The target is a PepSY domain-containing protein, or possibly one domain of it. Its site combines a helical patch of aromatic and charged side chains with neighboring leucines and a strand whose backbone is open to hydrogen bonding.

Target sequence: MGAMKTSIKVLSCTFALLLALWPAARADDDWRSLHDDVRAGRLVSLGSVLDWLEQHYVGNVIEVELDRDDGKVYYEIEMVGPQGQVVEFEFDAATGELVGIEGVNINGMKR

The starting design, a 79-residue minibinder: SEPFEELVKYFKEKMENPDEDEYYEVLSELKKILKELKEEMAEAARNGDDEEIEEVAEQYPTIFPLYLKLLIMYPEESQ

Modelled complex:
């Protein structure tokens, strides 16, 4: 009885710690590497890309993701425009250049 | 106070001058919550659970700005 109770408590605590650490480590690796690259001057900052986007388009950012393809890094940013349109912007993280835009009524969001 | 409001307060406090390890821990926790909210929305929509849909639709726009603010902030590691 006592040994069973102690074992269950230990397993529960260990399991919770493993779950918390495992997803956290996986979720942080891309952004930590990106921040290192920005500090080193290899990539432009997310903040600078978001500033450019705000200067040229009207809307609210609802999602930001990193995409790695063929050794290149991209910022993928989704915005909701004033007519409820969802538009995805893709920026080359090394240059800060807009390289893709997908959605409907994109001209309705232009400044 | 409600559990969600306490969660938001927790993150706001942890985001005030975090060291590098705290920064990435909080970033990961926020990303996990946003992922869980997306999954909850998908399930609620599939089940026609309007109350859950409304709850998630209020919680996501509350959490996402915290995550975005943290993403554009750099930890102080060279001071």
């Amino acid at each position: 009885m006592g040994a069973m109770k102690t074992s269950i408590k230990v397993l529960s605590c260990t399991f919770a710690l493993l779950l918390a650490l495992w997803p956290a480590a996986r979720a942080d690796d891309d952004w930590r590497s990106l921040h290192d690259d920005v500090r080193a001057g290899r990539l432009v900052s997310l903040g600078s890309v978001l500033d450019w986007l705000e200067q040229h388009y009207v809307g609210n950012v609802i999602e930001v993701e990193l995409d790695r393809d063929d050794g290149k890094v991209y910022y993928e940013i989704e915005m909701v425009g004033p007519q409820g349109q969802v538009v995805e912007f893709e920026f080359d993280a090394a240059t800060g250049e807009l390289v893709g835009i997908e959605g409907v009524n994109i001209n309705g969001m232009k400044r | 106070s409600e559990p969600f409001e306490e969660l938001v307060k927790y993150f706001k406090e942890k985001m005030e001058n975090p060291d590098e390890d705290e920064y990435y821990e909080v970033l990961s926790e926020l990303k996990k919550i946003l992922k869980e909210l997306k999954e909850e929305m998908a399930e609620a929509a599939r089940n026609g659970d309007d109350e859950e849909i409304e709850e998630v639709a209020e919680q996501y726009p509350t959490i996402f700005p915290l995550y975005l603010k943290l993403l554009i902030m750099y930890p102080e590691e060279s001071q």

Every structure and binding outcome here is computed rather than measured.

At the start, the binder's third helix lays Phe64, Leu68, Leu71 and Ile72 across the target's Trp31, Leu46, Gly47, Leu50 and the strand from Val61 to Val64. On the binder's second helix, Tyr24 rests against target Arg32 and His35, while Glu20 and Lys38 form salt bridges with target Arg32 and Glu63, respectively. Each round modifies the parent, meaning the best design so far.

Round 1, Lys38Arg/Phe64Tyr/Leu68Met, is strongly disfavored by the calculation. In the parent, Lys38 pairs with target Glu63, Phe64 covers the strand, and Leu68 meets target Leu50 and Val61. The variant has no reliable placement, so no single change can be blamed, though crowding along the strand is one possibility.

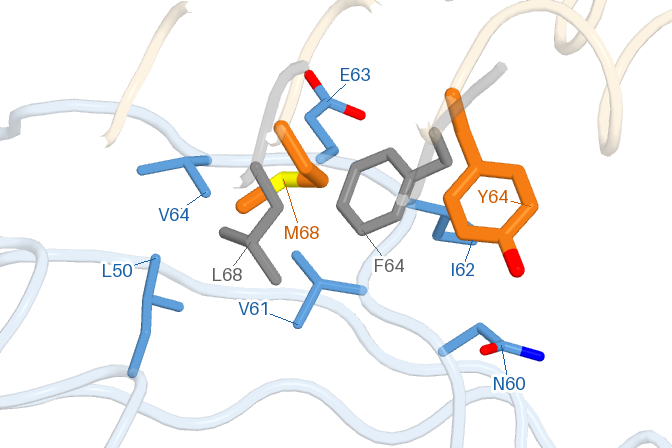
Phe64Tyr and Leu68Met near target Leu50 and Val61 to Val64, with old side chains gray, new ones orange and target residues blue. Throughout, dashed lines are the polar contacts of just the one model drawn; the description keeps to bonds found in a majority of the models.

Round 2, Ile33Val/Glu39Arg, comes out ahead in the prediction and becomes the parent. Neither second-helix position holds a consistent target contact before or after. One side chain shrinks and the other reverses charge, but the contacts don't explain the gain.

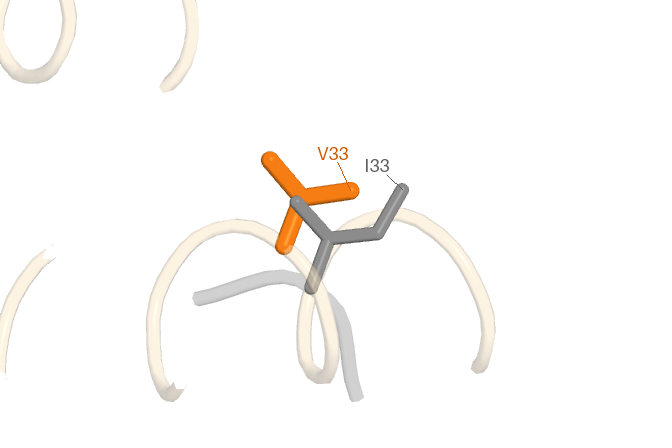
Ile33Val, with no target residue near enough to draw.

In round 3, Lys38Glu/Tyr60Ser is predicted to be very damaging. The parent's Lys38 complements target Glu63, and its Tyr60 hydrogen-bonds to the backbone of target Ile62. No dependable complex emerges, plausibly because glutamate faces a like charge and serine is too short to reach the strand.

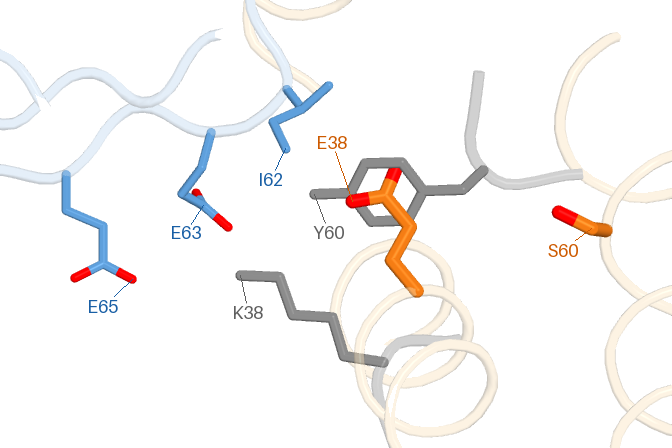
Tyr60Ser and Lys38Glu overlaid on the parent's pose, beside target Ile62, Glu63 and Glu65.

Round 4 brings Leu27Ile/Glu40Gln, which is superior by the score and is carried forward. Isoleucine keeps leucine's hydrophobic contact with target Trp31, and Gln40 grazes target Ala16 where glutamate had no regular partner. The binder also moves: its Leu71 backbone gains a hydrogen bond to target His35, its Tyr23 stops packing there, and its Glu20 nears the like-charged target Asp36. The benefit may lie in this overall reseating.

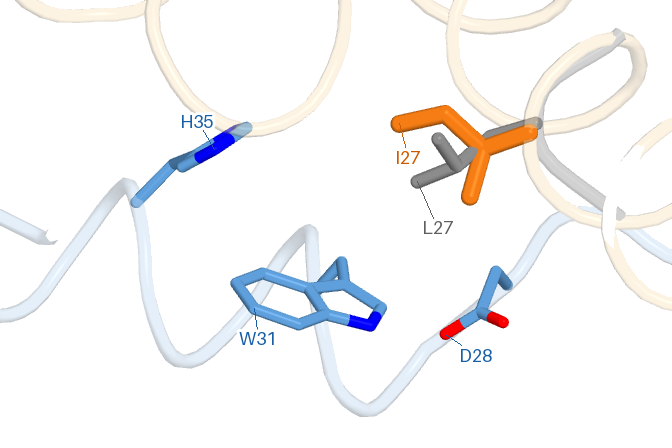
Leu27Ile near target Asp28, Trp31 and His35, with the old binder overlaid on the new pose.

Round 5, Asp21Tyr/Phe64Met, is predicted to be tolerated, scoring about level, so the parent stays. Binder position 21 trades a salt bridge with target Arg32 for packing against Ala27. Methionine covers the same strand residues as phenylalanine, suggesting that a ring isn't essential there. New contacts around target Pro23 and Asp28 may offset losses elsewhere, including the binder's Glu20 salt bridge.

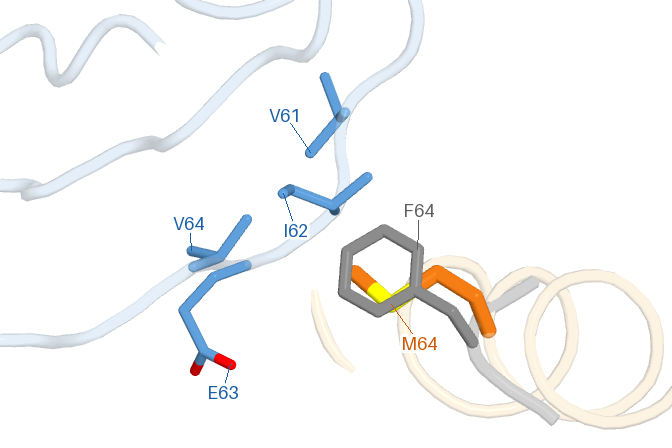
Phe64Met against target Val61, Ile62, Glu63 and Val64.

With Glu20Tyr/Tyr24Leu/Leu70Ile, round 6 falls far behind in the prediction. In a shifted pose, Tyr20 lies against target Arg32 and His35 in place of the salt bridge, and position 70 loses its light touch on His35. Leu24 reaches target Ala27 and Arg32 but gives up tyrosine's packing with Trp31 and His35 and its hydrogen bond to the latter, a likely contributor to the drop.

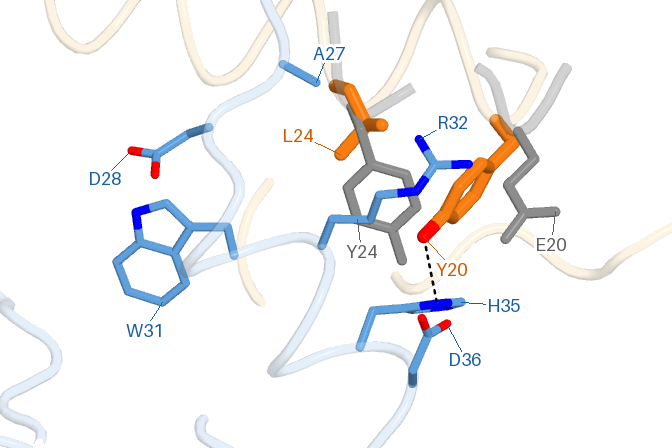
Tyr24Leu and Glu20Tyr around target Trp31, Arg32, His35 and Asp36.

Round 7, Glu20Ala/Tyr67Thr, is far inferior by the score. Alanine cannot keep the salt bridge to target Arg32, and threonine replaces a large ring that brushes target Trp31 and Val64. The variant's placement is uncertain, and this round alone can't separate the two effects.

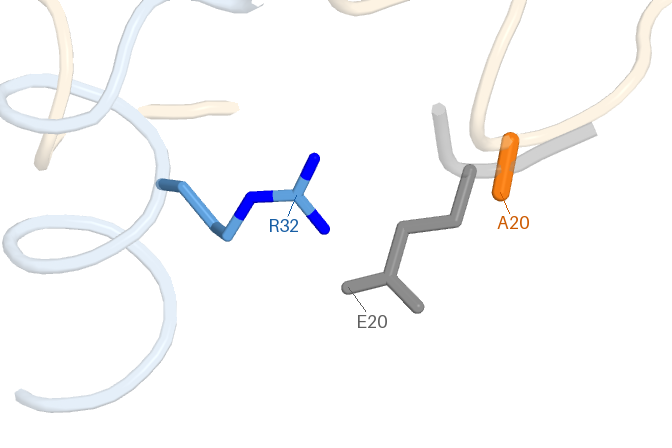
Glu20Ala beside target Arg32, superimposed on the parent's pose.

The calculation heavily disfavors Leu70Asp/Tyr74Arg in round 8. The parent's Leu70 skims target His35, while its Tyr74 leans on His35 and Arg39. No trustworthy pose results. Aspartate may be costly in a formerly hydrophobic spot, and arginine may repel target Arg39.

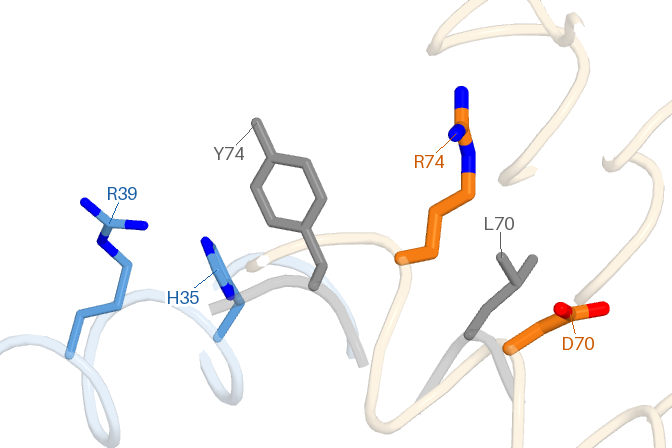
Tyr74Arg and Leu70Asp near target His35 and Arg39.

Round 9, Lys38Asn/Leu71His/Glu76Tyr, is predicted to be severely damaging. Binder Leu71 sits among target Trp31, Leu46 and Val64, a greasy setting that probably suits polar histidine poorly. Asparagine also removes the charge that pairs with target Glu63, while the original Glu76 has no lasting contact. The variant can't be placed with confidence.

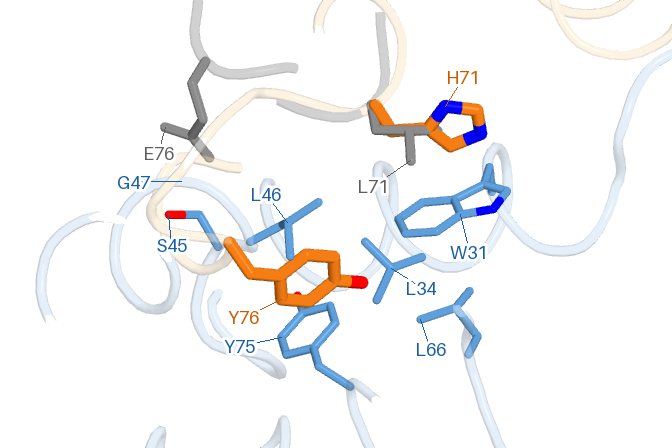
Leu71His and Glu76Tyr on the parent's pose, with target Trp31, Leu34 and Leu46 among the residues shown.

In round 10, Tyr24His/Glu25Met/Tyr74Glu comes out far behind in the prediction. Of tyrosine's target partners, His24 keeps only Arg32. Glu74 loses target His35 and only grazes Arg39 despite the opposite charge, and Met25 stays as peripheral as glutamate. The binder shifts and its Glu20 salt bridge breaks, with new contacts from its Tyr23 to target His35 apparently failing to compensate.

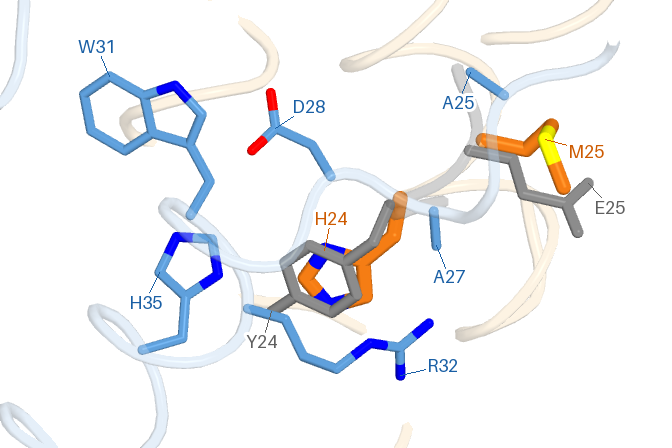
Tyr24His and Glu25Met near target Ala25, Ala27, Trp31, Arg32 and His35.

Round 11, Tyr24His/Phe64Ser, is greatly inferior by the score. It alters both the tyrosine spanning target Trp31, Arg32 and His35 and the phenylalanine over the strand, leaving no credible pose. Serine presumably can't provide the nonpolar cover that phenylalanine or methionine does.

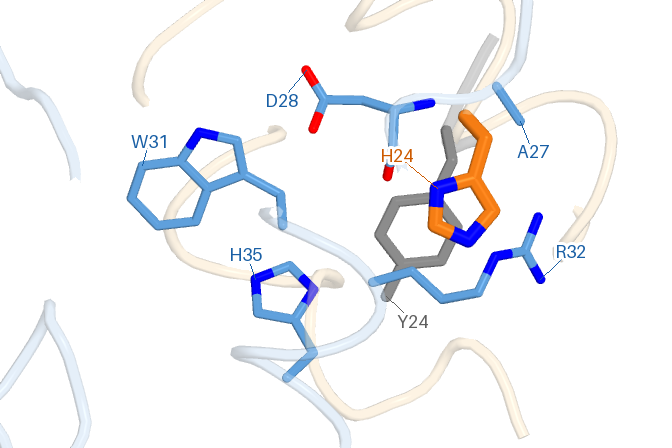
Tyr24His overlaid on the parent's pose by target Trp31, Arg32 and His35.

Tyr10His/Leu37Ile/Pro75Thr, in round 12, is sharply disfavored by the calculation. Binder position 10 loses a faint contact with target Leu21, position 37 has no regular partner either way, and position 75 moves from target His35 to Leu34. The binder shifts, losing its Glu20 salt bridge and the hydrogen bond from its Tyr24 to target His35, so the harm may be indirect.

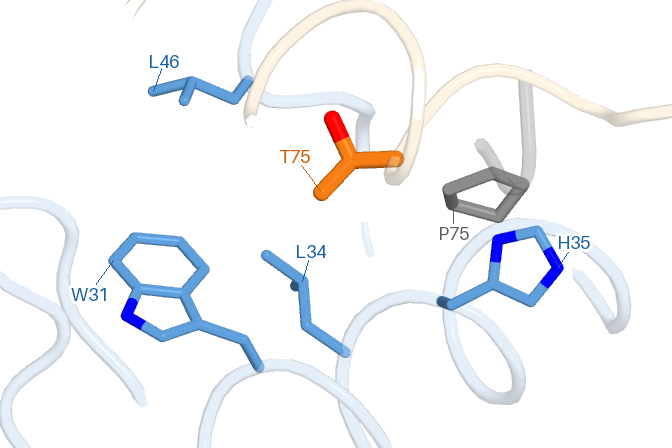
Pro75Thr near target Leu34 and His35, with the old binder overlaid on the new pose.

Round 13, Tyr24Val/Pro75Ser, is predicted to be highly damaging. Valine retains target Arg32 but not Trp31 or His35, and serine meets target Leu34 where proline met His35. As the pose moves, binder Glu20 and Asp21 both lose their salt bridges. Valine seems too short to do tyrosine's job, though the loop change may share the blame.

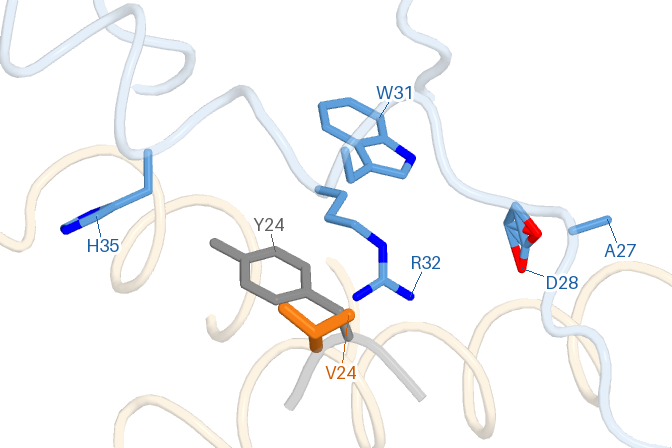
Tyr24Val facing target Trp31, Arg32 and His35.

In round 14, Glu16Lys/Leu37Tyr lands far behind in the prediction. Neither original residue contacts the target consistently, and the variant has no reliable pose, so the contacts leave this result unexplained.

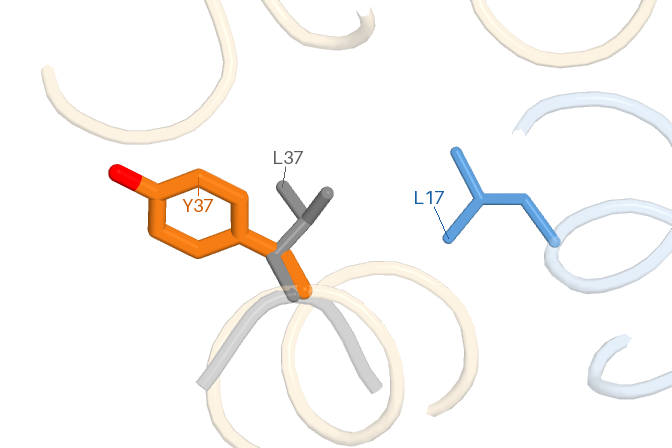
Leu37Tyr near target Leu17, superimposed on the parent's pose.

Round 15, Tyr23His/Ile72Val/Tyr74Pro, is favored by the calculation and becomes the parent. His23 brushes target His35 as tyrosine did, Val72 keeps target Leu46 and Gly47, and Pro74 holds His35 while releasing Arg39. Elsewhere, binder Ser28 and Lys32 gain hydrogen bonds to the target backbone at Asp28 and Pro23, and binder Glu36 meets target Ala20. These may outweigh the lost contacts of binder Tyr60 with target Glu63 and Pro75 with His35, but no single change can be credited.

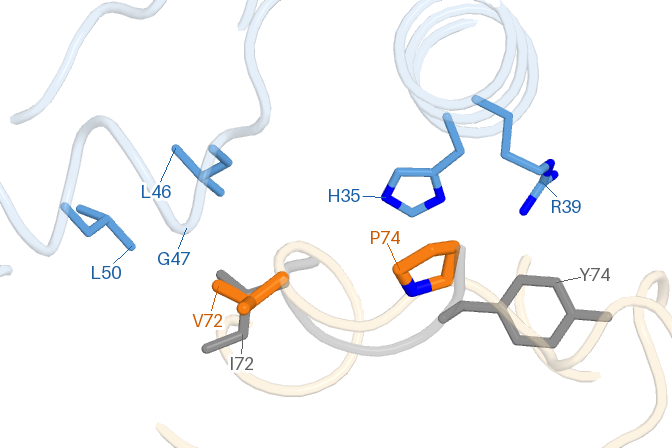
Ile72Val and Tyr74Pro near target His35, Arg39, Leu46 and Gly47.

By the score, round 16's Phe11Met/Tyr24Val/Lys31Glu is far inferior. The parent's Phe11 rests on target Leu21, its Tyr24 now reaches from target Ala27 to His35, and its Lys31 pairs with target Asp28. No convincing complex remains, which could reflect lost aromatic packing, a new repulsion between acids, or both.

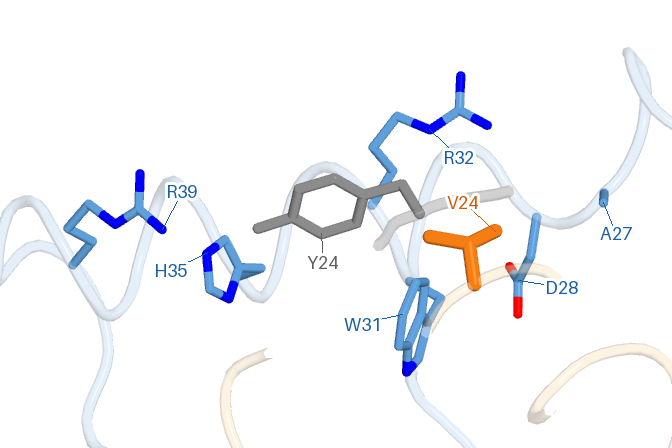
Tyr24Val among target Ala27, Asp28, Trp31, Arg32 and His35.

Round 17, Glu20Ala/Glu25Gln, comes out about even in the prediction and isn't kept. Alanine reduces the salt bridge with target Arg32 to a light touch, while position 25 swaps packing against target Ala27 for a hydrogen bond to the Ala25 backbone. Binder Glu20 therefore looks dispensable here, perhaps because it also sits near target Asp36. That casts suspicion on Tyr67Thr in round 7, although the parents differ.

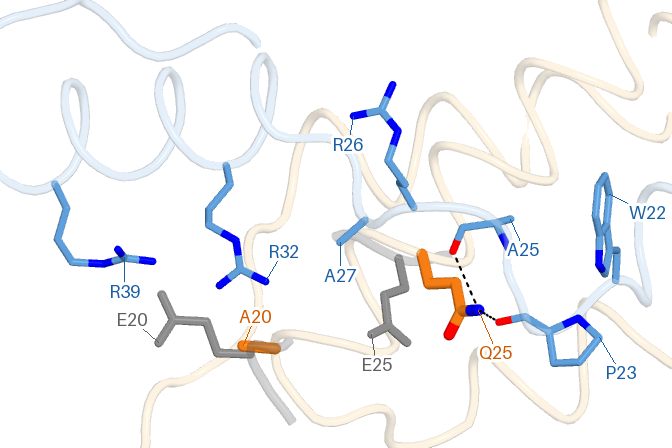
Glu25Gln and Glu20Ala with target Ala25, Ala27 and Arg32.

Round 18, Ile27Asn/Glu55Asp, is predicted to be very damaging. Binder Ile27 lies against target Asp28 and Trp31, whereas Glu55 only skims target Val10. The variant's pose is unresolved, but placing a polar amide against the tryptophan seems the likelier problem.

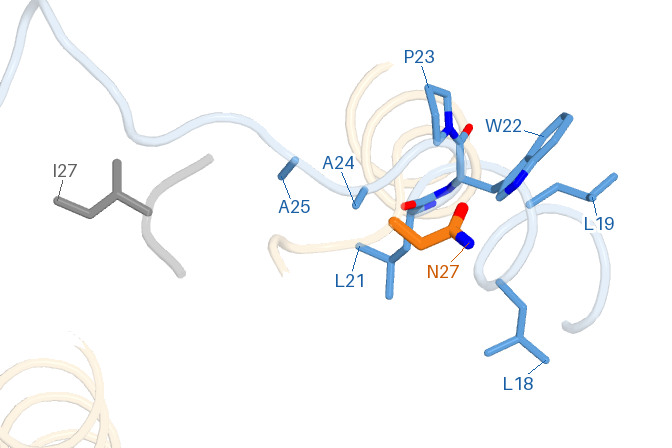
Ile27Asn overlaid on the parent's pose, with target Leu18, Leu21, Trp22 and Pro23 among the residues drawn.

The best design overall comes from round 15 and is far superior to the start by the score. It carries Tyr23His/Leu27Ile/Ile33Val/Glu39Arg/Glu40Gln/Ile72Val/Tyr74Pro.

Final sequence: SEPFEELVKYFKEKMENPDEDEHYEVISELKKVLKELKRQMAEAARNGDDEEIEEVAEQYPTIFPLYLKLLVMPPEESQ

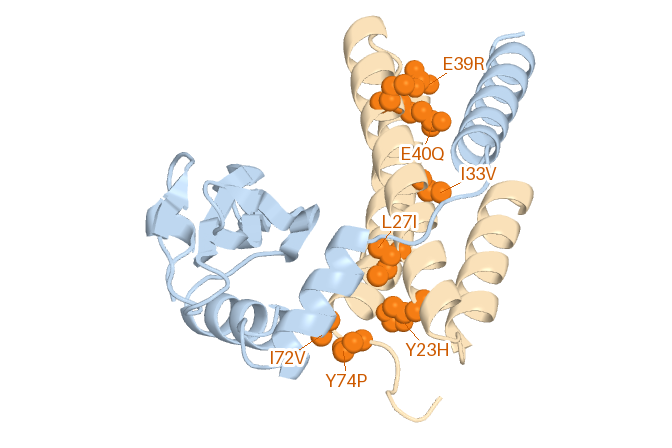
The final complex, with the target pale blue, the binder pale orange and side chains that differ from the start as orange spheres.

The predictions favor a binder that covers the target's Trp31 to His35 patch and its strand together. At the patch, that means tyrosine at binder position 24, offering both a broad ring and a hydrogen bond, and an aliphatic residue at 27. Over the strand and nearby leucines, they favor a sizable nonpolar residue at 64 (phenylalanine or methionine), leucines at 68 and 71, and valine or isoleucine at 72. In the final model, binder Phe4, Leu7, Phe11, Val33 and Leu37 add a hydrophobic face against target Leu17 and Leu21.

Around this core, the favored design pairs binder Lys38, Lys31 and Asp21 with target Glu63, Asp28 and Arg32, respectively, and bonds binder Tyr60 to the strand backbone. Binder Glu20 appears negotiable, and proline is accepted at 74. The calculations argue against replacing binder Tyr24, Lys38 or Pro75, putting polar side chains at 27, 64 or 71, and adding charge at 70 or 74. Since every round combines changes, each preference is an inference, with Tyr24 the most consistently supported.